# Side-chain substitutions in a minibinder against a DUF6924 protein

The target was a DUF6924 domain-containing protein from Actinomycetes, possibly one domain of a longer chain.

Target sequence: MTTLPSSPVLVRTWFGDDDAWAALAEEARTPSEDGFLAHLSLVDDRAFEGMDADALRAKQTAGPIVSFLADETTLTSAEHPVLAVWVLPRADGGFRPFRVLPAHLWSVENNINLANMDWADFTTSTGEDGVFRGF

Starting 74-residue minibinder: MLSPEEREELYEEIREIIRAEGVKSVPFPGPAENQAAFYRLFESGDAEAAAEFLIRFNRGSPEERRELLEALAR

Predicted structure:
Amino acid sequence: MTTLPSSPVLVRTWFGDDDAWAALAEEARTPSEDGFLAHLSLVDDRAFEGMDADALRAKQTAGPIVSFLADETTLTSAEHPVLAVWVLPRADGGFRPFRVLPAHLWSVENNINLANMDWADFTTSTGEDGVFRGF
Amino acid sequence: MLSPEEREELYEEIREIIRAEGVKSVPFPGPAENQAAFYRLFESGDAEAAAEFLIRFNRGSPEERRELLEALAR
Repeated sequence: MTTLPSSPVLVRTWFGDDDAWAALAEEARTPSEDGFLAHLSLVDDRAFEGMDADALRAKQTAGPIVSFLADETTLTSAEHPVLAVWVLPRADGGFRPFRVLPAHLWSVENNINLANMDWADFTTSTGEDGVFRGF
Repeated sequence: MLSPEEREELYEEIREIIRAEGVKSVPFPGPAENQAAFYRLFESGDAEAAAEFLIRFNRGSPEERRELLEALAR
């Protein structure tokens, strides 16, 4: 059985464009203008092809509160909207995922995984298209 | 190591304390060692200590935030 790290992750789930993944990976490793960076392990393993939010939750029960998926939407869209997934188990079935641009992964990861902000702080700050582009 | 249930309870307890204080949250800065130090505080299971740190951090000036992170990393 293939495992994920116990750290927050960005998991590649679509393998149709290696250059798009490489570009996303570089974006994810680039600190913000003010020096903030998401604490992510980047996972490029075909074993996770097609992984969805439910599958990610099942594999990260002992690690972070939020982790991320790079799916077909992420890697075929010019802005690379990454799927933010609440992975901490909850009795109510968790929260609905939302999209976040790579430049703002740090904000979601830092503030959720450190209990500094609520999920709703981000979901109420998305654009009309449901994508979080910063506060 | 905390169980998933213990982590959810800890998260909710921390959020409850912070919300009760009415503190406006600010982004938590890098670099990664600052985050690792706070994760160790979170993993200790001490919701009051974690919330107190975040409250002081969120209320602080940029300099006070830097000092808090440096102290945490020691």

The site on the target centred on a short helix and the following loop, from W106 to D118, flanked by surfaces around F36, G63 and L88. The binder's first helix lay across target L88, R90 and A115 to D118. Its next loop ran past target N116, W106 and F36, while its second and third helices met target L114 and N116, respectively.

All structures and binding outcomes here were computed, not measured. Each mutant was built on the incumbent, the best design up to that point.

## F38->L/Y39->R

The F38->L/Y39->R mutant was predicted to bind more tightly than the starting design. In the second helix, L38 kept the phenylalanine's contact with target L114. R39 gave up the tyrosine's contact with target N113 but still touched L114, reached target H39 and formed a salt bridge with E109. Charge pairing may have helped, though neither substitution was tested alone. The mutant became the incumbent.

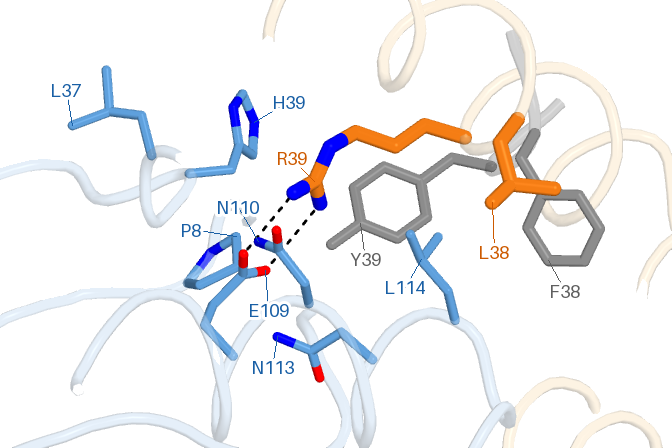
F38->L/Y39->R near target H39, E109 and L114, with old side chains in gray, new ones in orange and target residues in blue. Throughout, dashed lines are the polar contacts of just the one model drawn; a bond that most other predictions lack is treated as absent in the text.

## E8->L

E8->L was predicted to enhance affinity. This first-helix position lost its salt bridge with target R90 and kept its packing against L88. Leucine probably suited that hydrophobic neighbour better than a carboxylate did. The substitution was carried forward.

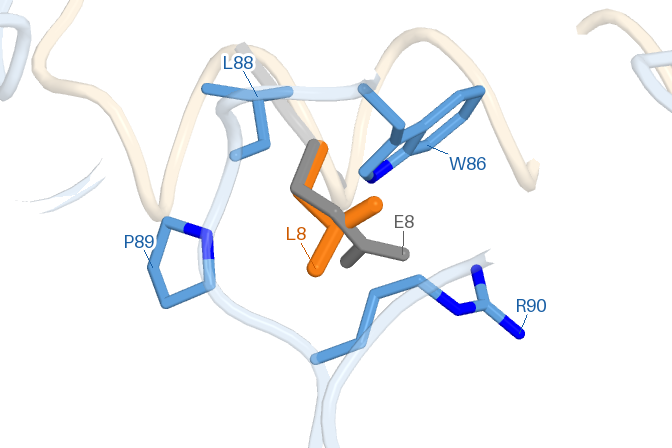
E8->L beside target W86, L88, P89 and R90.

## Q35->Y/F42->I

Under Q35->Y/F42->I, modelled binding was about the same. Binder Y35 traded a hydrogen bond to target N110 for one to E109 and packed against target H39 and L114, while binder R39 lost its contacts with those same three residues. I42 retained target L114 but not A115. Tyrosine seemed mainly to take over the arginine's role, and the incumbent stayed.

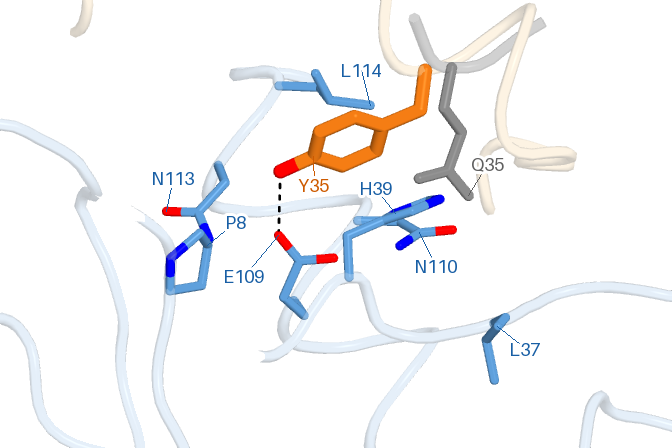
Q35->Y near target H39, E109, N110 and L114.

## I18->R/S25->P

Following I18->R/S25->P, the binder was expected to bind less tightly. Where isoleucine had only grazed target A115, R18 bonded to the backbone of A115 and N116 and paired with D118. However, binder R15 lost those same backbone bonds, suggesting that the arginines competed. Proline also removed the hydrogen bond from binder S25 to the target N116 backbone. The pair was dropped.

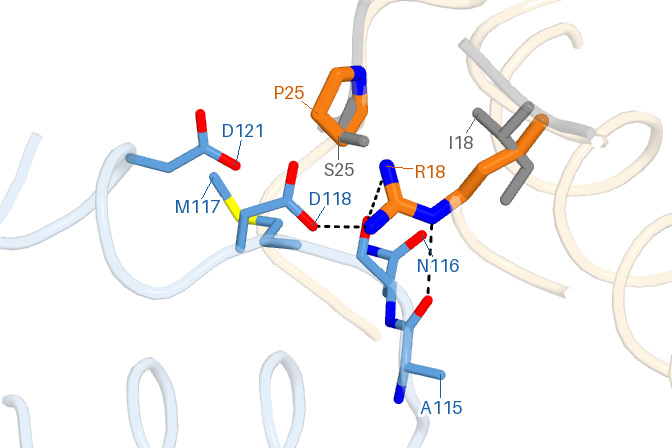
I18->R/S25->P along target A115, N116, M117 and D118.

## P31->V/F42->I

Relative to the incumbent, P31->V/F42->I made a far better predicted binder. In the loop, V31 packed against target F36, which proline had scarcely reached, and neighbouring G30 gained a backbone-to-backbone hydrogen bond with target L37. I42 again kept only target L114, and binder R39 lost its salt bridge. A better-seated loop is a plausible cause, but valine was never tested without I42. Both substitutions entered the incumbent.

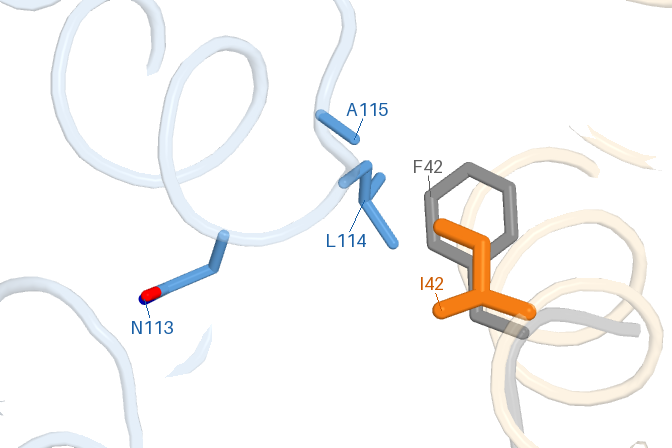
F42->I beside target N113, L114 and A115.

## P27->Q/L54->S

The P27->Q/L54->S mutant was predicted to bind far less tightly than the incumbent. Q27 kept proline's contacts with target W106 and M117, adding F135 and a hydrogen bond to S107. In the third helix, S54 lost nearly all of leucine's packing against target A115 and N116. Lost hydrophobic packing or a looser loop could have outweighed the additions. Neither change was kept.

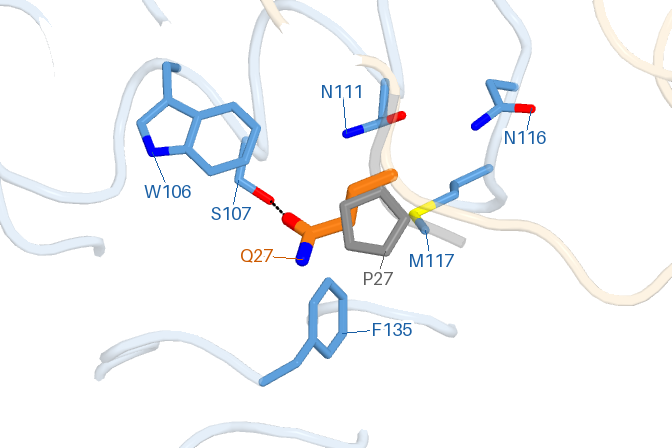
P27->Q among target W106, S107, M117 and F135.

## R15->H/F28->E

R15->H/F28->E was predicted to lower affinity sharply. Binder H15 kept a backbone bond to target A115 but lost the one to N116 and the salt bridge with D118. E28 gave up phenylalanine's packing on target L114 and N116 and its backbone bond to N111, and sat near the like charge of D34. The pose shifted, and the pair was discarded.

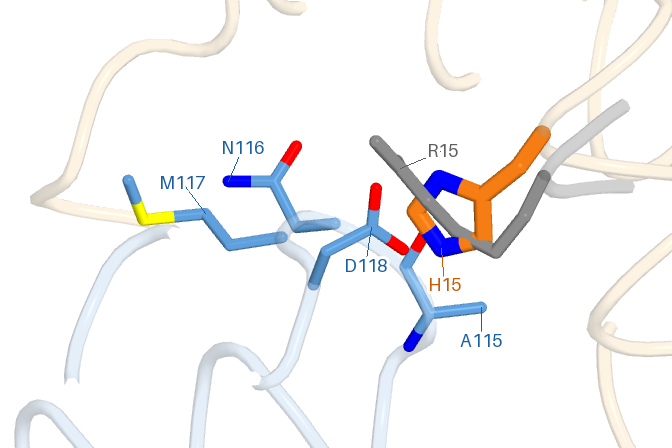
R15->H beside target A115, N116, M117 and D118.

## L54->F

Under L54->F, modelled binding was much worse. The ring touched target L114 and N116, where leucine had touched A115 and N116. Binder F28 lost target N116, G30 lost its bond to L37, and V31 left F36. The bulkier side chain probably crowded the loop out of place, and leucine was retained.

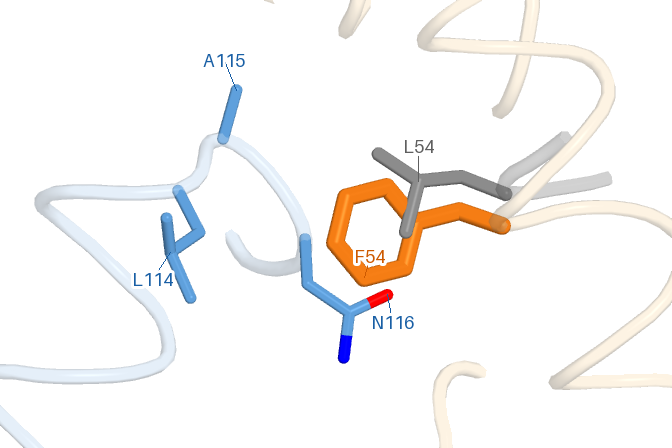
L54->F against target L114, A115 and N116.

## R7->A/S25->P

Following R7->A/S25->P, the binder was expected to bind far less tightly. A7 still touched target L88 and P25 still touched M117, but their hydrogen bonds to the backbone of target G63 and N116, respectively, disappeared. Neither new side chain can donate such a bond. Their separate costs were unresolved, and the incumbent stood.

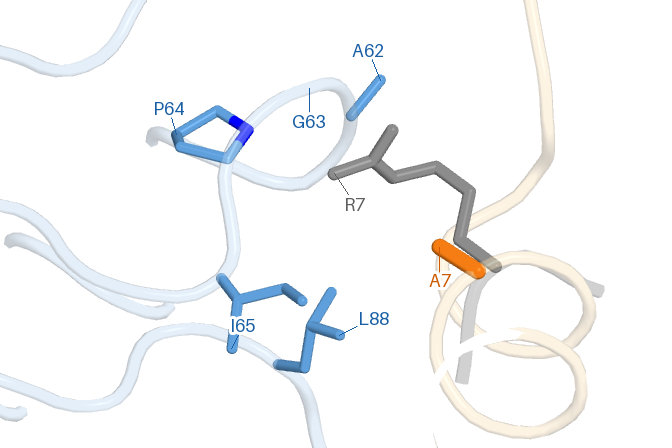
R7->A near target G63, I65 and L88.

## P27->Y

Relative to the incumbent, P27->Y made a far poorer predicted binder. Tyrosine kept target W106 and exchanged M117 for F36, but the backbone bonds from binder F28 to target N111 and from G30 to L37 were lost. Proline's compact, rigid ring probably held the loop in shape, and it stayed.

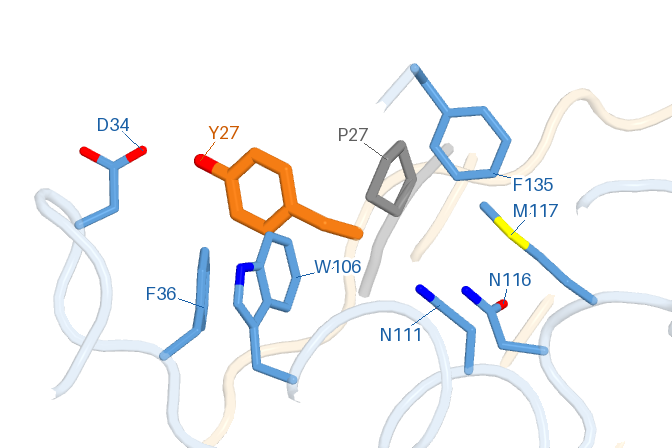
P27->Y among target F36, W106, N111 and M117.

## R15->N/F28->W

The R15->N/F28->W mutant was computed to bind much more weakly than the incumbent. Of arginine's contacts, the shorter, uncharged N15 kept only the bond to the target A115 backbone. W28 held target N111 and L114 but lost N116, while binder G30 and V31 lost L37 and F36. Either substitution could have been responsible, and both were dropped.

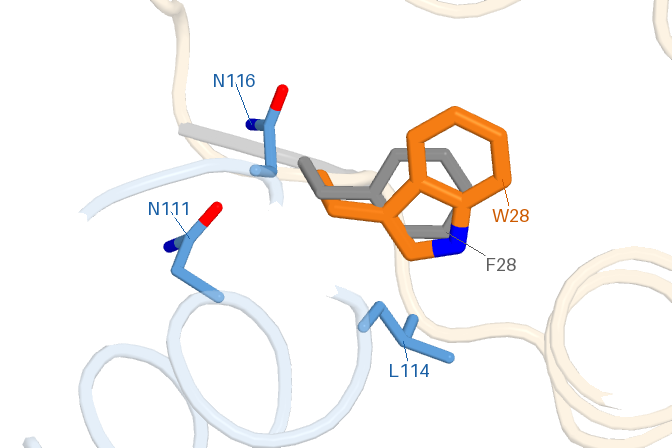
F28->W beside target N111, L114 and N116.

## E12->Q/R15->M

E12->Q/R15->M was predicted to weaken affinity greatly. The model could not place this mutant reliably, so its contacts were unknown. In the incumbent, E12 paired with target R90, and R15 with D118 and the nearby backbone. Removing both charges may have unmoored the first helix. The mutant was set aside.

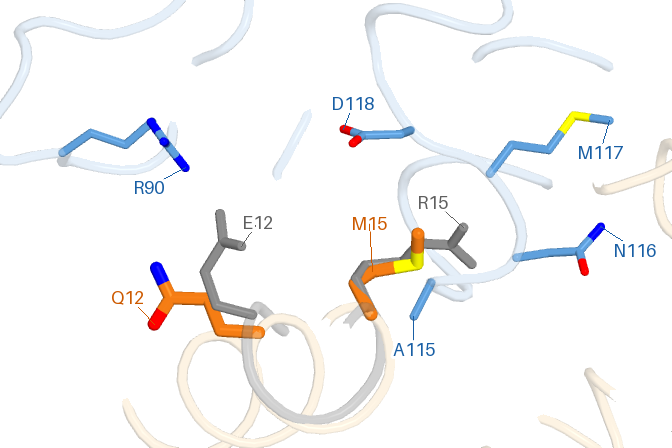
E12->Q/R15->M with target R90, A115, N116 and D118.

## F28->M/R39->E

Under F28->M/R39->E, computed binding was far worse. M28 kept target N111 and L114 but lost N116. Binder position 39 made only marginal contact before and after the charge reversal. Binder G30 and Q35 lost their bonds to target L37, and V31 left F36, pointing to a disturbed loop. The incumbent was unchanged.

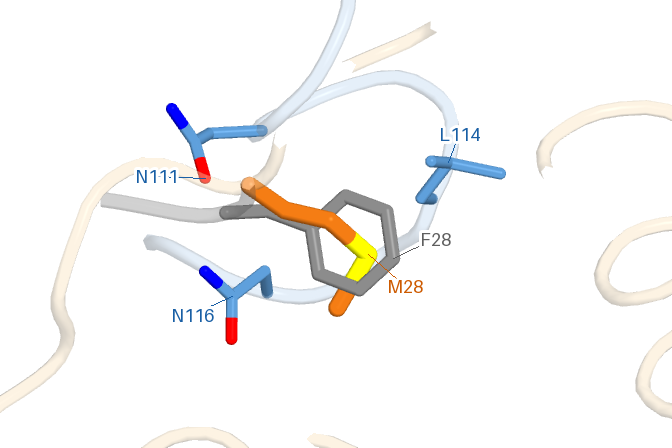
F28->M near target N111, L114 and N116.

## F28->M

Following F28->M alone, the binder was expected to bind far less tightly, so the preceding loss did not require R39->E. Methionine packed on target L114 and N116, as phenylalanine had, but the backbone bond to N111 and both bonds to L37 were lost. The phenyl ring's particular shape appeared to matter beyond its hydrophobicity, and it was retained.

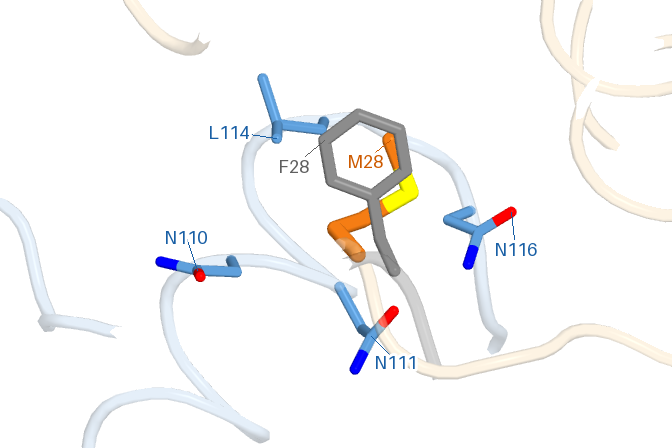
F28->M with target N110, N111, L114 and N116.

## P27->K/I42->V

Relative to the incumbent, P27->K/I42->V made a poorer predicted binder. K27 left target W106 and M117 and only brushed N111, while V42 kept isoleucine's contact with L114. The loop lost its hold on target N111, L37 and F36, consistent with a need for proline, though the pairing left that unproven. Neither change was adopted.

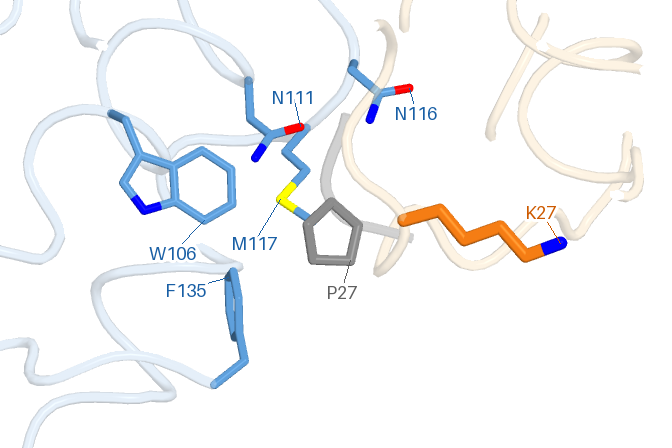
P27->K near target W106, N111 and M117.

## P4->Y/Q35->I

The P4->Y/Q35->I mutant was predicted to bind less tightly than the incumbent. Y4 extended proline's packing on target T61 and P89 to Q60, A62 and L88, and bonded to the backbone of Q60 and T61. Binder I35 added packing on target H39 and N110 but lost glutamine's bond to the L37 backbone. The contacts did not clearly explain the decline, and the pair was dropped.

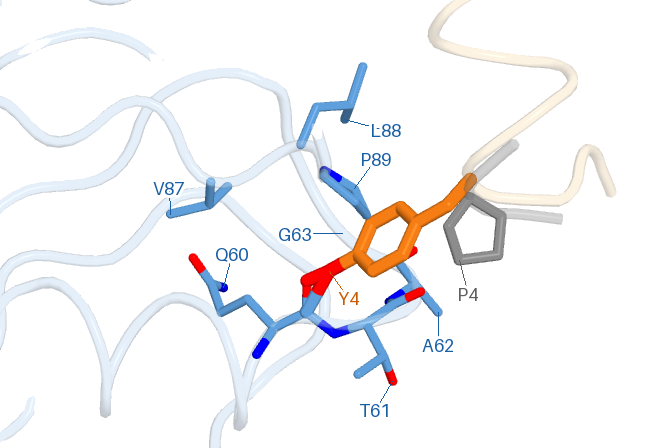
P4->Y beside target Q60, T61, A62, L88 and P89.

## The final design

The best design carried E8->L/P31->V/F38->L/Y39->R/F42->I. It was predicted to bind far better than the start, with a confidently modelled interface.

Final sequence: MLSPEERLELYEEIREIIRAEGVKSVPFPGVAENQAALRRLIESGDAEAAAEFLIRFNRGSPEERRELLEALAR

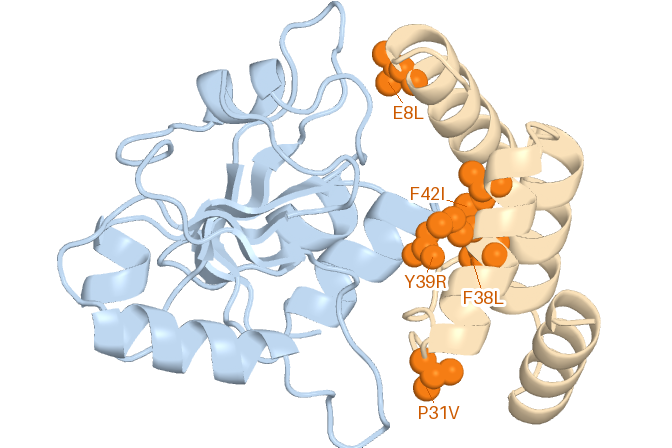
The final complex, with the target in pale blue, the binder in pale orange and side chains that differ from the start as orange spheres.

## What the target wants

The predictions favored a binder loop that hydrogen-bonded through its backbone to target N116, N111 and L37. Binder P27 against target W106 and M117, F28 against L114 and N116, and a supporting L54 had the clearest evidence, since a single substitution at each was very costly. Valine at binder position 31, against target F36, belonged to the pair with the largest predicted gain.

On the first helix, the predictions favored leucine at position 8 beside target L88. They also supported keeping binder R15 for target D118 and the adjoining backbone, E12 for R90, and the hydrogen-bond donors R7 and S25, although these were changed only in pairs. Binder Y11 and N58 made interface contacts but went untested. Aliphatic L38 and I42 were accommodated against target L114, and the salt bridge from binder R39 was absent from the final model.

The predictions argued against extra bulk at binder positions 27 and 54, replacing F28 even with another hydrophobic residue, and mutants that gained side-chain contacts at the expense of hydrogen bonds to the target's backbone.